Substitutions in a minibinder against a DUF1854 protein

The starting design is a 72-residue minibinder that rests three helices against a patch of loops and helices near the C-terminus of its target, a DUF1854 domain-containing protein from an Armatimonadota bacterium.

Target sequence: MSETTPVIETDSDLILLTPASARLFRSAPESATVRLTVENDPSLSPDRSYRQVRIARAFPFANPDKYIGLRDGADKDIGTFVTLDGIDKESRQIITEELERRYFLPVWKRTVRILDKYGIVEWEMETDRGIRTYLLRNIKDSVQHLSFNRVLVTDPDGNRFEIADTSILDPRSYDVMAKAL

Starting binder sequence: SPEERDRQAEELMERLGLDSPQELFKFFESIRPQFDVSGKKWQKAIRSVLKNAHKFKDEESAQEYLKKLLNQ

Co-folded model of the target and the binder:
């Protein structure tokens, strides 16, 4: 059985970083900012350092453990790890933490309680990540359609949840979501 | 399946000349007040239009289908 590696053209110039040449670190223990140094990498010369790095999966559903992309603070491509084999322990932990944070997205399963008072929606729901309550102040700004039946909802604090299939919403929840027109 | 419903919605958008999922959602919700139906019946009607997307060539034909479906 041969492993099929997806080759997808995501940038005009794909830079493959060597994990052993990279060090990721935080400026302080609870800093949200991730920094990076790359030294002695044949794919990236000269040696470089970045004050801010964003970490994302190139294929979050089809191949979540491969092709980990790095971008700088201006959202320019730095390069991609095909795998993390050879990366040091601290850098691996930081990558894991950032990917978990970036892809934390509770998926609605059913509505426990929903109240609409004075233009503020309090929405308690069962999700695949447990029971969660969201407060939405301006529903029109909160909903992004990913497809006709899939929506992403973002509260004022930046917390998000997904409704994977709006066709199975109970009617009350559907009507609240429909206000986002 | 969700994938099938998404494919049906994409076909419906193409046939109705709509450029986004939000425009399709607005199409349905803008015409909903013409019908005095429960939310559950409305959601079933939307699914029926999506399942039959291949039958429509414009918004008017989809709207006429809805009228026949819901006014019986």

All three binder helices gather around F148, a loop residue of the target: A9 from the first, P21, L24, F25 and F28 from the second, and I46 and L50 from the third. Nearby, the binder's F25, E29 and Q43 meet the target's Y174, while its R5 and R32 form salt bridges with the target's D165 and D175, respectively.

The structures here are generated by a model, and the effects on binding are predicted from them rather than measured. Each step makes its substitutions in the current lead, the best design up to that point.

Step 1. Assuming the binder acquires R32F/L50H, the complex is predicted to be far less stable. The variant has no reliable pose, so only the old contacts offer clues. Phenylalanine at 32, in the second helix, cannot keep the salt bridge to the target's D175, and histidine at 50 puts a polar ring where leucine lay against the target's F148. Either could be costly.

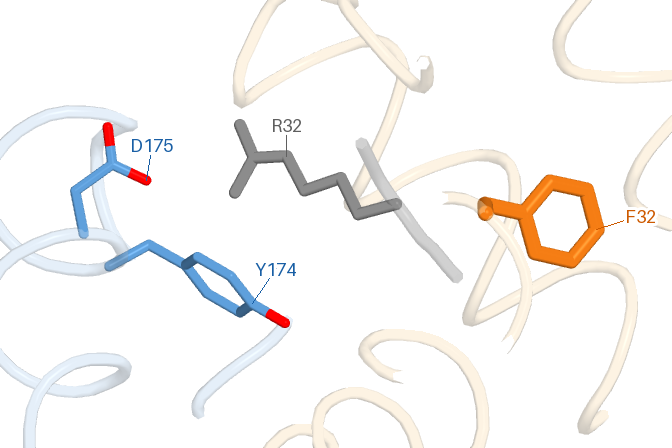
R32F overlaid on the earlier pose, with the old side chain in gray, the new one in orange and the target's Y174 and D175 in blue. The close-ups each come from a single predicted structure, whose polar contacts are dashed; the discussion ignores those that don't recur across predictions.

Step 2. D6R/P21T, applied to the starting design, yields a much looser binder in the prediction. In the first helix, D6 hydrogen-bonds to the target's S147, while P21 sits against the target's S147 and F148. The variant cannot be placed with confidence, but reversing a charge and replacing a rigid proline plausibly spoil the fit to this loop.

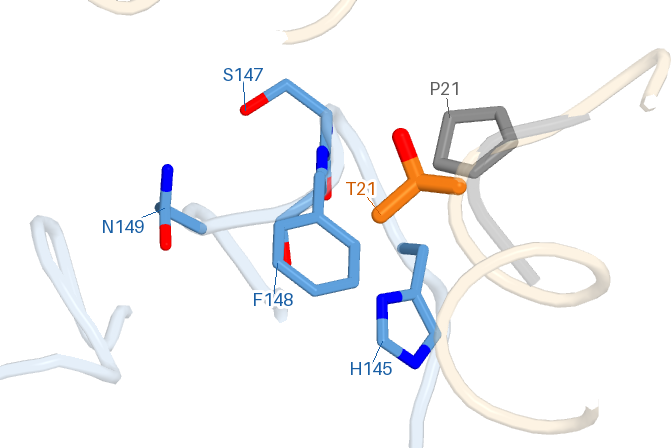
P21T overlaid on the earlier pose, near the target's H145, S147, F148 and N149.

Step 3. Given G39D/Q43T, both in the third helix, the variant is expected to fall far short of the current lead. G39 only grazes the target's P171, but Q43 hydrogen-bonds to the target backbone at S167 and L169 and leans on Y174. No convincing pose emerges afterward. Threonine may be too short for those bonds, and aspartate may be unwelcome near the target's acidic D170 and D175.

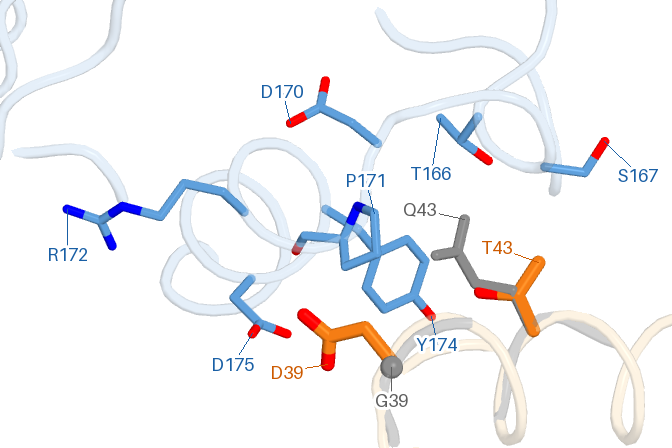
Q43T and G39D overlaid on the earlier pose, with target residues including S167, D170, P171, Y174 and D175.

Step 4. P2A/G39H leaves the design a much stronger predicted binder, and it becomes the current lead. Position 2, in the first helix, has no steady target contact before or after. H39, however, fills space that glycine left open, resting against the target's P171 and Y174 and hydrogen-bonding to the backbone of its L169. Elsewhere, the binder's Q43 gives up its bonds to the target backbone, and P21 parts from the target's F148. Histidine, a flat ring that can also hydrogen-bond, is the likelier source of the gain, though the substitutions are not tested separately.

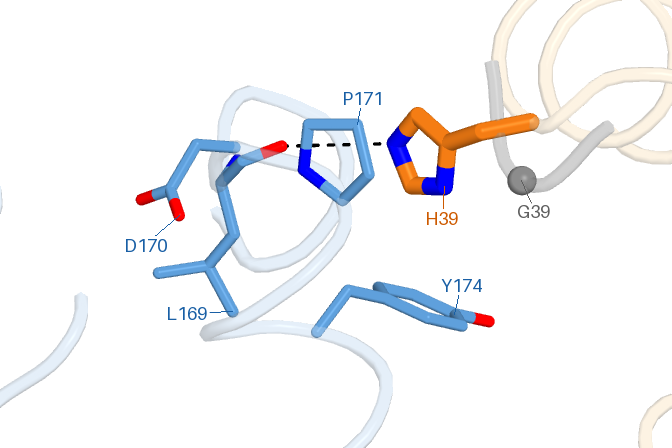
G39H beside the target's L169, D170, P171 and Y174.

Step 5. R5Q/I46R is flagged for a predicted loss of affinity, so the current lead stays. Position 5 trades its salt bridge with the target's D165 for a hydrogen bond to N149. In the third helix, R46 keeps isoleucine's contact with the target's F148 and adds hydrogen bonds to N149 and Y174. Packing around that tyrosine shifts, with the binder's E29 and Q43 withdrawing and R32 moving in. The new bonds may not repay the lost salt bridge and packing.

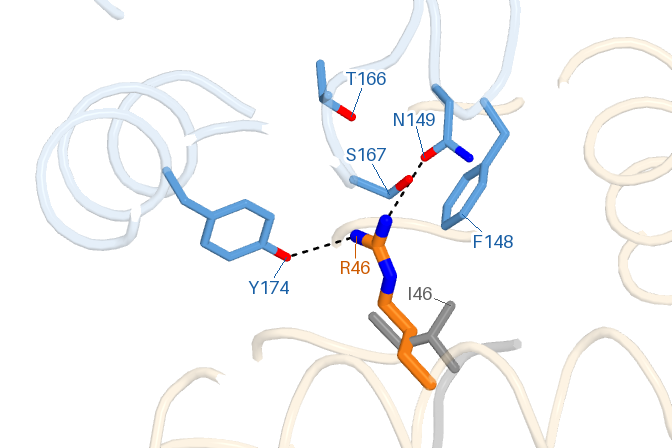
I46R among the target's F148, N149, T166, S167 and Y174.

Step 6. If the binder takes on R5Q/Q22K/Q43I/I46R, the modelled complex is more stable, and all four are carried forward. Q5 and R46 make the same contacts as in step 5, and K22, in the second helix, lies against the target's H145 as glutamine did. I43 gives up a hydrogen bond to the target's Y174 but fits against both that ring and S167. The binder's A2, D6 and R32 also gain packing contacts.

Only Q22K/Q43I separates this variant from the previous one, so that pair turns a loss into a gain. One possible reason is that isoleucine, a helical turn from R46, supplies packing that the arginine needs beside it.

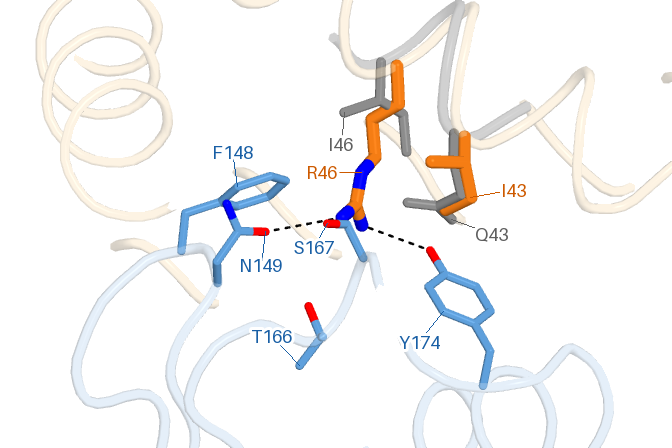
I46R and Q43I with the target's F148, N149, T166, S167 and Y174.

Step 7. Applying I43K/R47F to the current lead yields a far looser predicted binder. K43 hydrogen-bonds to the target backbone at S167 but loses isoleucine's packing against S167 and Y174. One turn along the third helix, R47 only brushes the target's S167, and F47 finds no steady partner. The binder's D6, E29 and R32 lose some packing too. A backbone bond seems poor compensation, although the unpartnered phenylalanine may share the blame.

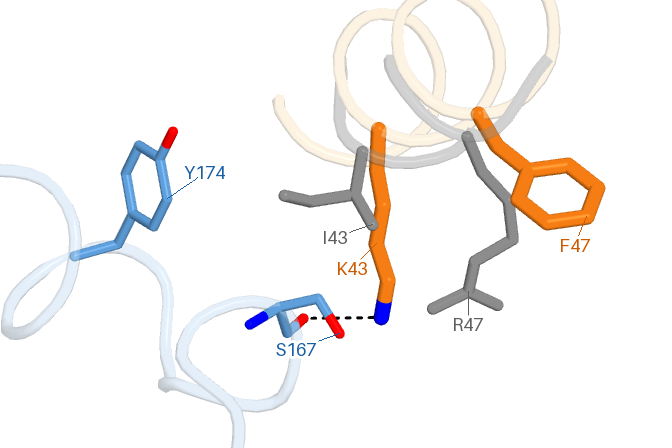
I43K and R47F near the target's S167 and Y174.

Step 8. With L24R/R46S, the variant is expected to bind far less well than the current lead. Both original residues touch the target's F148, and R46 also bonds to its N149 and Y174. There is no dependable new pose to inspect, but arginine at 24 would bring charge into a hydrophobic cluster, and serine is probably too short to do the work of R46.

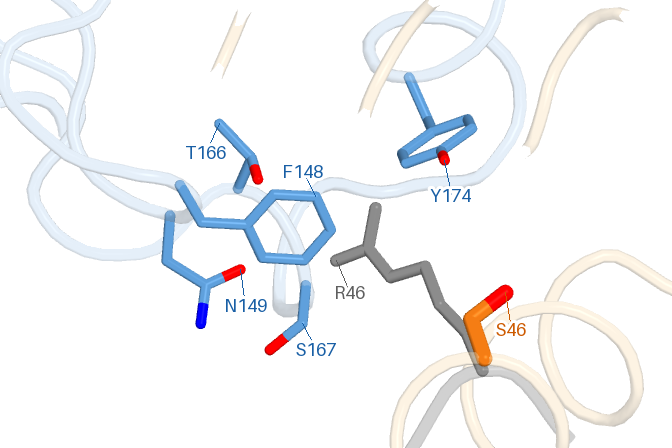
R46S overlaid on the earlier pose, among the target's F148, N149, T166, S167 and Y174.

Step 9. K26L/H39F leaves the design a weaker binder in the model. K26, in the second helix, lies against the target's L181, which the shorter leucine hardly reaches. F39 retains histidine's contacts with the target's P171 and Y174 but has no polar atom to offer the L169 backbone. Some first-helix contacts also slip. Greater hydrophobicity apparently does not make up for the lost reach and hydrogen bonding.

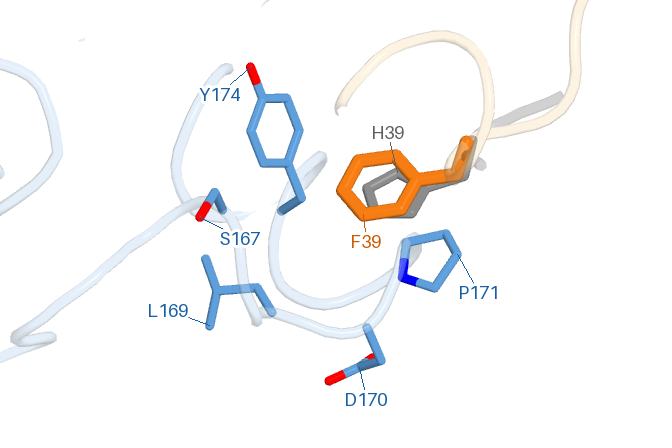
H39F beside the target's S167, L169, D170, P171 and Y174.

Step 10. The prediction flags L24W/H39F for a large loss of affinity. The variant settles into no clear pose. Besides removing histidine's bond to the target's L169, it puts a bulky tryptophan where L24 meets the target's F148. The drop is steeper than in step 9, which also contains H39F, suggesting that the larger ring crowds this cluster.

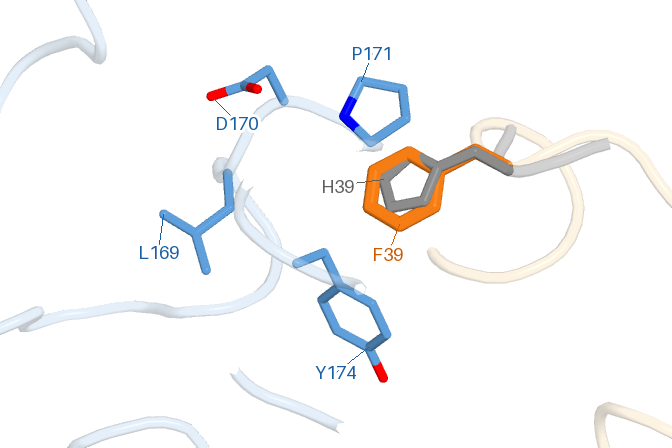
H39F with the target's L169, D170, P171 and Y174.

Step 11. Assuming the binder acquires Q5S/K22I/L24W/F28W, the computed complex is much less stable. In the current lead, Q5 bonds to the target's N149, K22 touches its H145, and L24 and F28 both meet its F148. Two tryptophans could overfill the space around that ring, but with four substitutions and no trustworthy pose, the cause stays open.

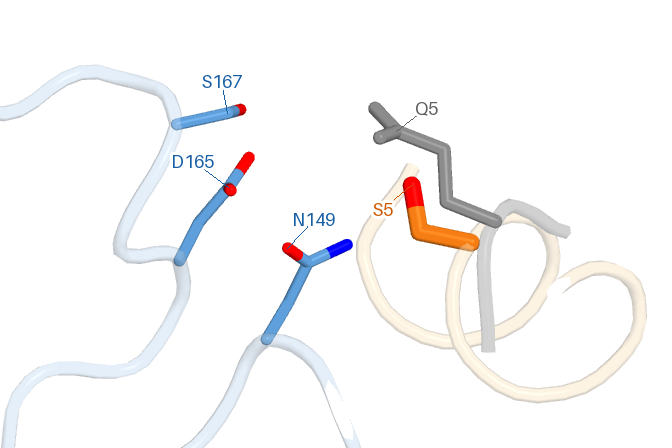
Q5S overlaid on the earlier pose, near the target's N149, D165 and S167.

Step 12. D6S/H39F, applied to the current lead, is predicted to yield a looser binder. D6 hydrogen-bonds to the target's S147 and the backbone of N149, whereas serine just skims S147. F39 again keeps the ring contacts without the bond to the target's L169, and the binder's A2 and I43 lose some packing. Missing hydrogen bonds at both substituted sites are a reasonable explanation.

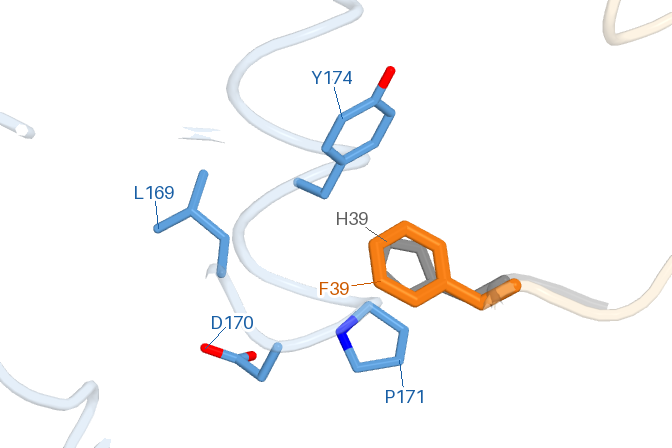
H39F next to the target's L169, D170, P171 and Y174.

Step 13. Given E29V/W42F, the variant is expected to surpass the current lead, and it takes that place. E29 in the second helix and W42 in the third both touch and hydrogen-bond to the target's Y174. V29 keeps only the contacts with the target's A178 and L181, while F42 still rests on Y174. The binder's F25 and R46 now reach the target's T166, and K22 reaches its L181. In exchange, F25 leaves the target's A178, and R32 loses both its Y174 contact and its salt bridge to D175.

Here the design improves while shedding polar interactions. Valine suits the nonpolar A178 and L181 of the target, and smaller side chains may let their neighbors settle more snugly, though neither substitution can be credited alone.

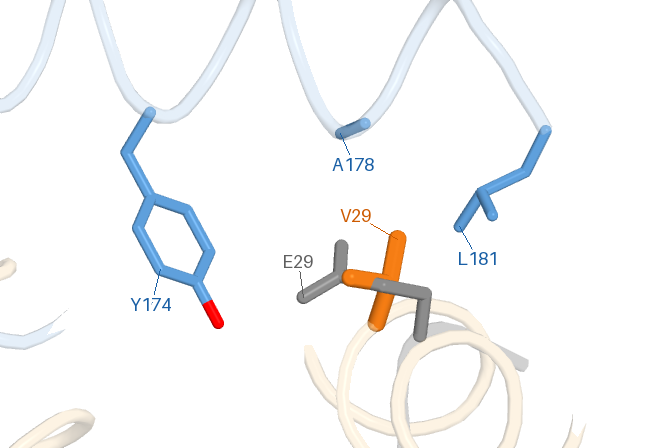
E29V beside the target's Y174, A178 and L181.

Step 14. F28H/H39F leaves a far weaker predicted binder. The pair swaps two rings, putting a polar one where F28 meets the target's F148 and a nonpolar one where H39 bonds to the target's L169. The new contacts are uncertain, but each ring seems to land where its chemistry is less useful.

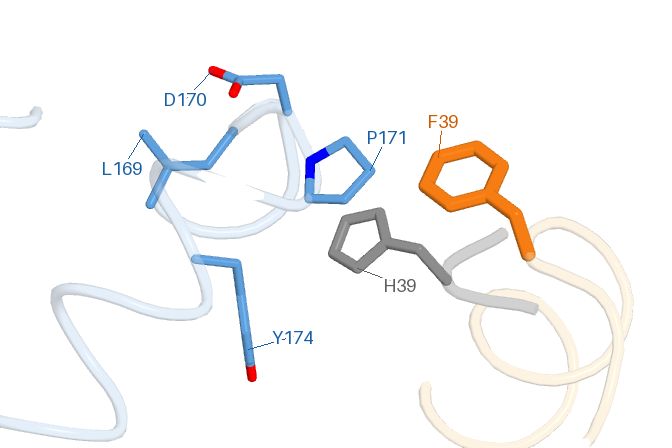
H39F overlaid on the earlier pose, with the target's L169, D170, P171 and Y174.

Step 15. A9Y/F25L is flagged for a large drop in predicted affinity. F25 spans the middle of the site, touching the target's H145, F148, T166, Y174, M177 and L181, and the small A9 tucks against F148. The model gives no firm placement for the variant. Leucine probably covers less of that surface, while tyrosine may not fit where a methyl group did.

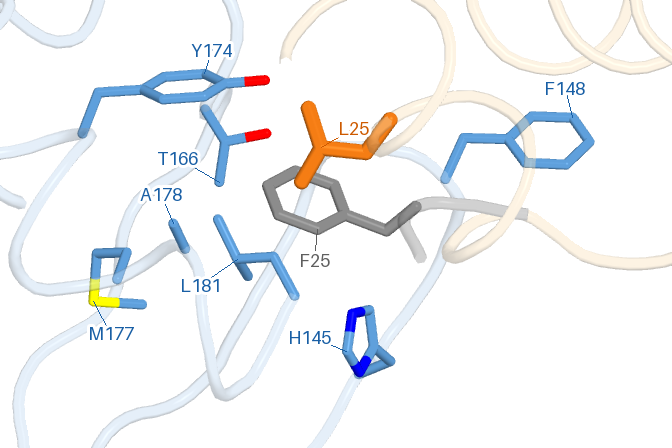
F25L among the target's H145, F148, T166, Y174, M177, A178 and L181.

Step 16. Should the binder acquire A2K/D6F/H39F/F42V, the complex is expected to be far less stable. A2 by now touches the target's D165, D6 and H39 supply hydrogen bonds, and F42 lies on the target's Y174. Neither new phenylalanine can make those bonds, and valine offers less surface than a ring. Without a reliable pose, these remain suspected causes.

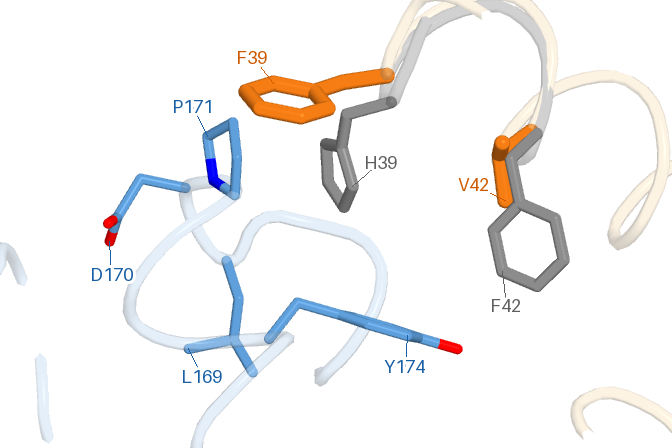
H39F and F42V overlaid on the earlier pose, near the target's L169, D170, P171 and Y174.

Step 17. A2K/P21S/F25L/R46K, applied to the current lead, yields a much looser modelled binder. It alters the contacts of A2 and P21 with the target's D165 and S147, shrinks the central F25, and replaces an arginine that bonds to the target's N149, T166 and Y174. The new arrangement is unresolved. Lysine keeps the charge but lacks arginine's broad, flat hydrogen-bonding group, which may account for part of the loss.

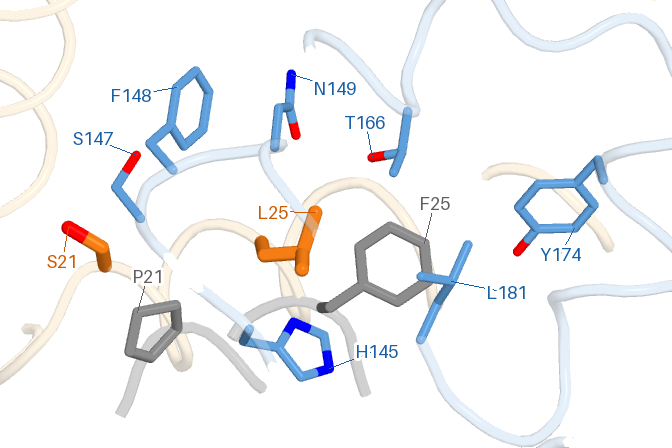
F25L and P21S with target residues including H145, S147, F148, Y174 and L181.

The best design overall is the one from step 13. It carries P2A/R5Q/Q22K/E29V/G39H/W42F/Q43I/I46R, has a confidently modelled interface, and is predicted to bind far better than the start.

Final binder sequence: SAEEQDRQAEELMERLGLDSPKELFKFFVSIRPQFDVSHKKFIKARRSVLKNAHKFKDEESAQEYLKKLLNQ

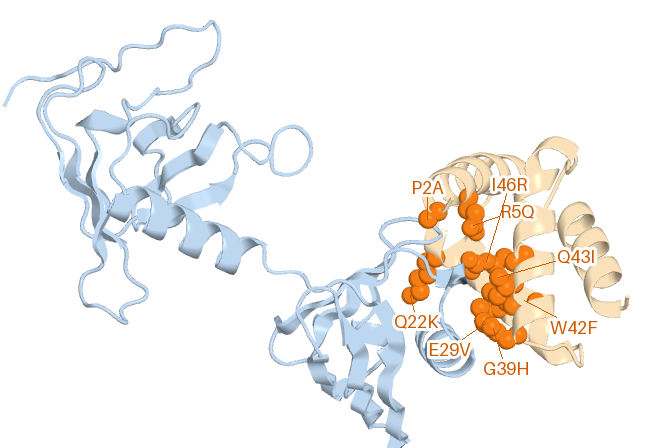
The whole final complex, with the target in pale blue, the binder in pale orange and the side chains that differ from the start as orange spheres.

Against this target, the predictions favor a close fit around two of its aromatic residues, F148 and Y174. On the binder, that means a small residue at 9, leucines at 24 and 50 and phenylalanine at 28 around the first ring, with F25 reaching both. Around the second, they favor compact hydrophobic side chains such as F42 and I43, with V29 on the target's neighboring A178 and L181.

The favored polar residues have specific partners. The binder's H39 combines ring packing with a bond to the target's L169 backbone, its D6 holds the target's loop at S147 and N149, and its R46, in the company of K22 and I43, links the target's N149, T166 and Y174. Because every step changes several residues, these preferences are inferences. The predictions argue against extra bulk or polarity at binder positions 9, 24, 28 and 50, against shrinking F25 or R46, and against removing the hydrogen-bonding groups at 6 and 39.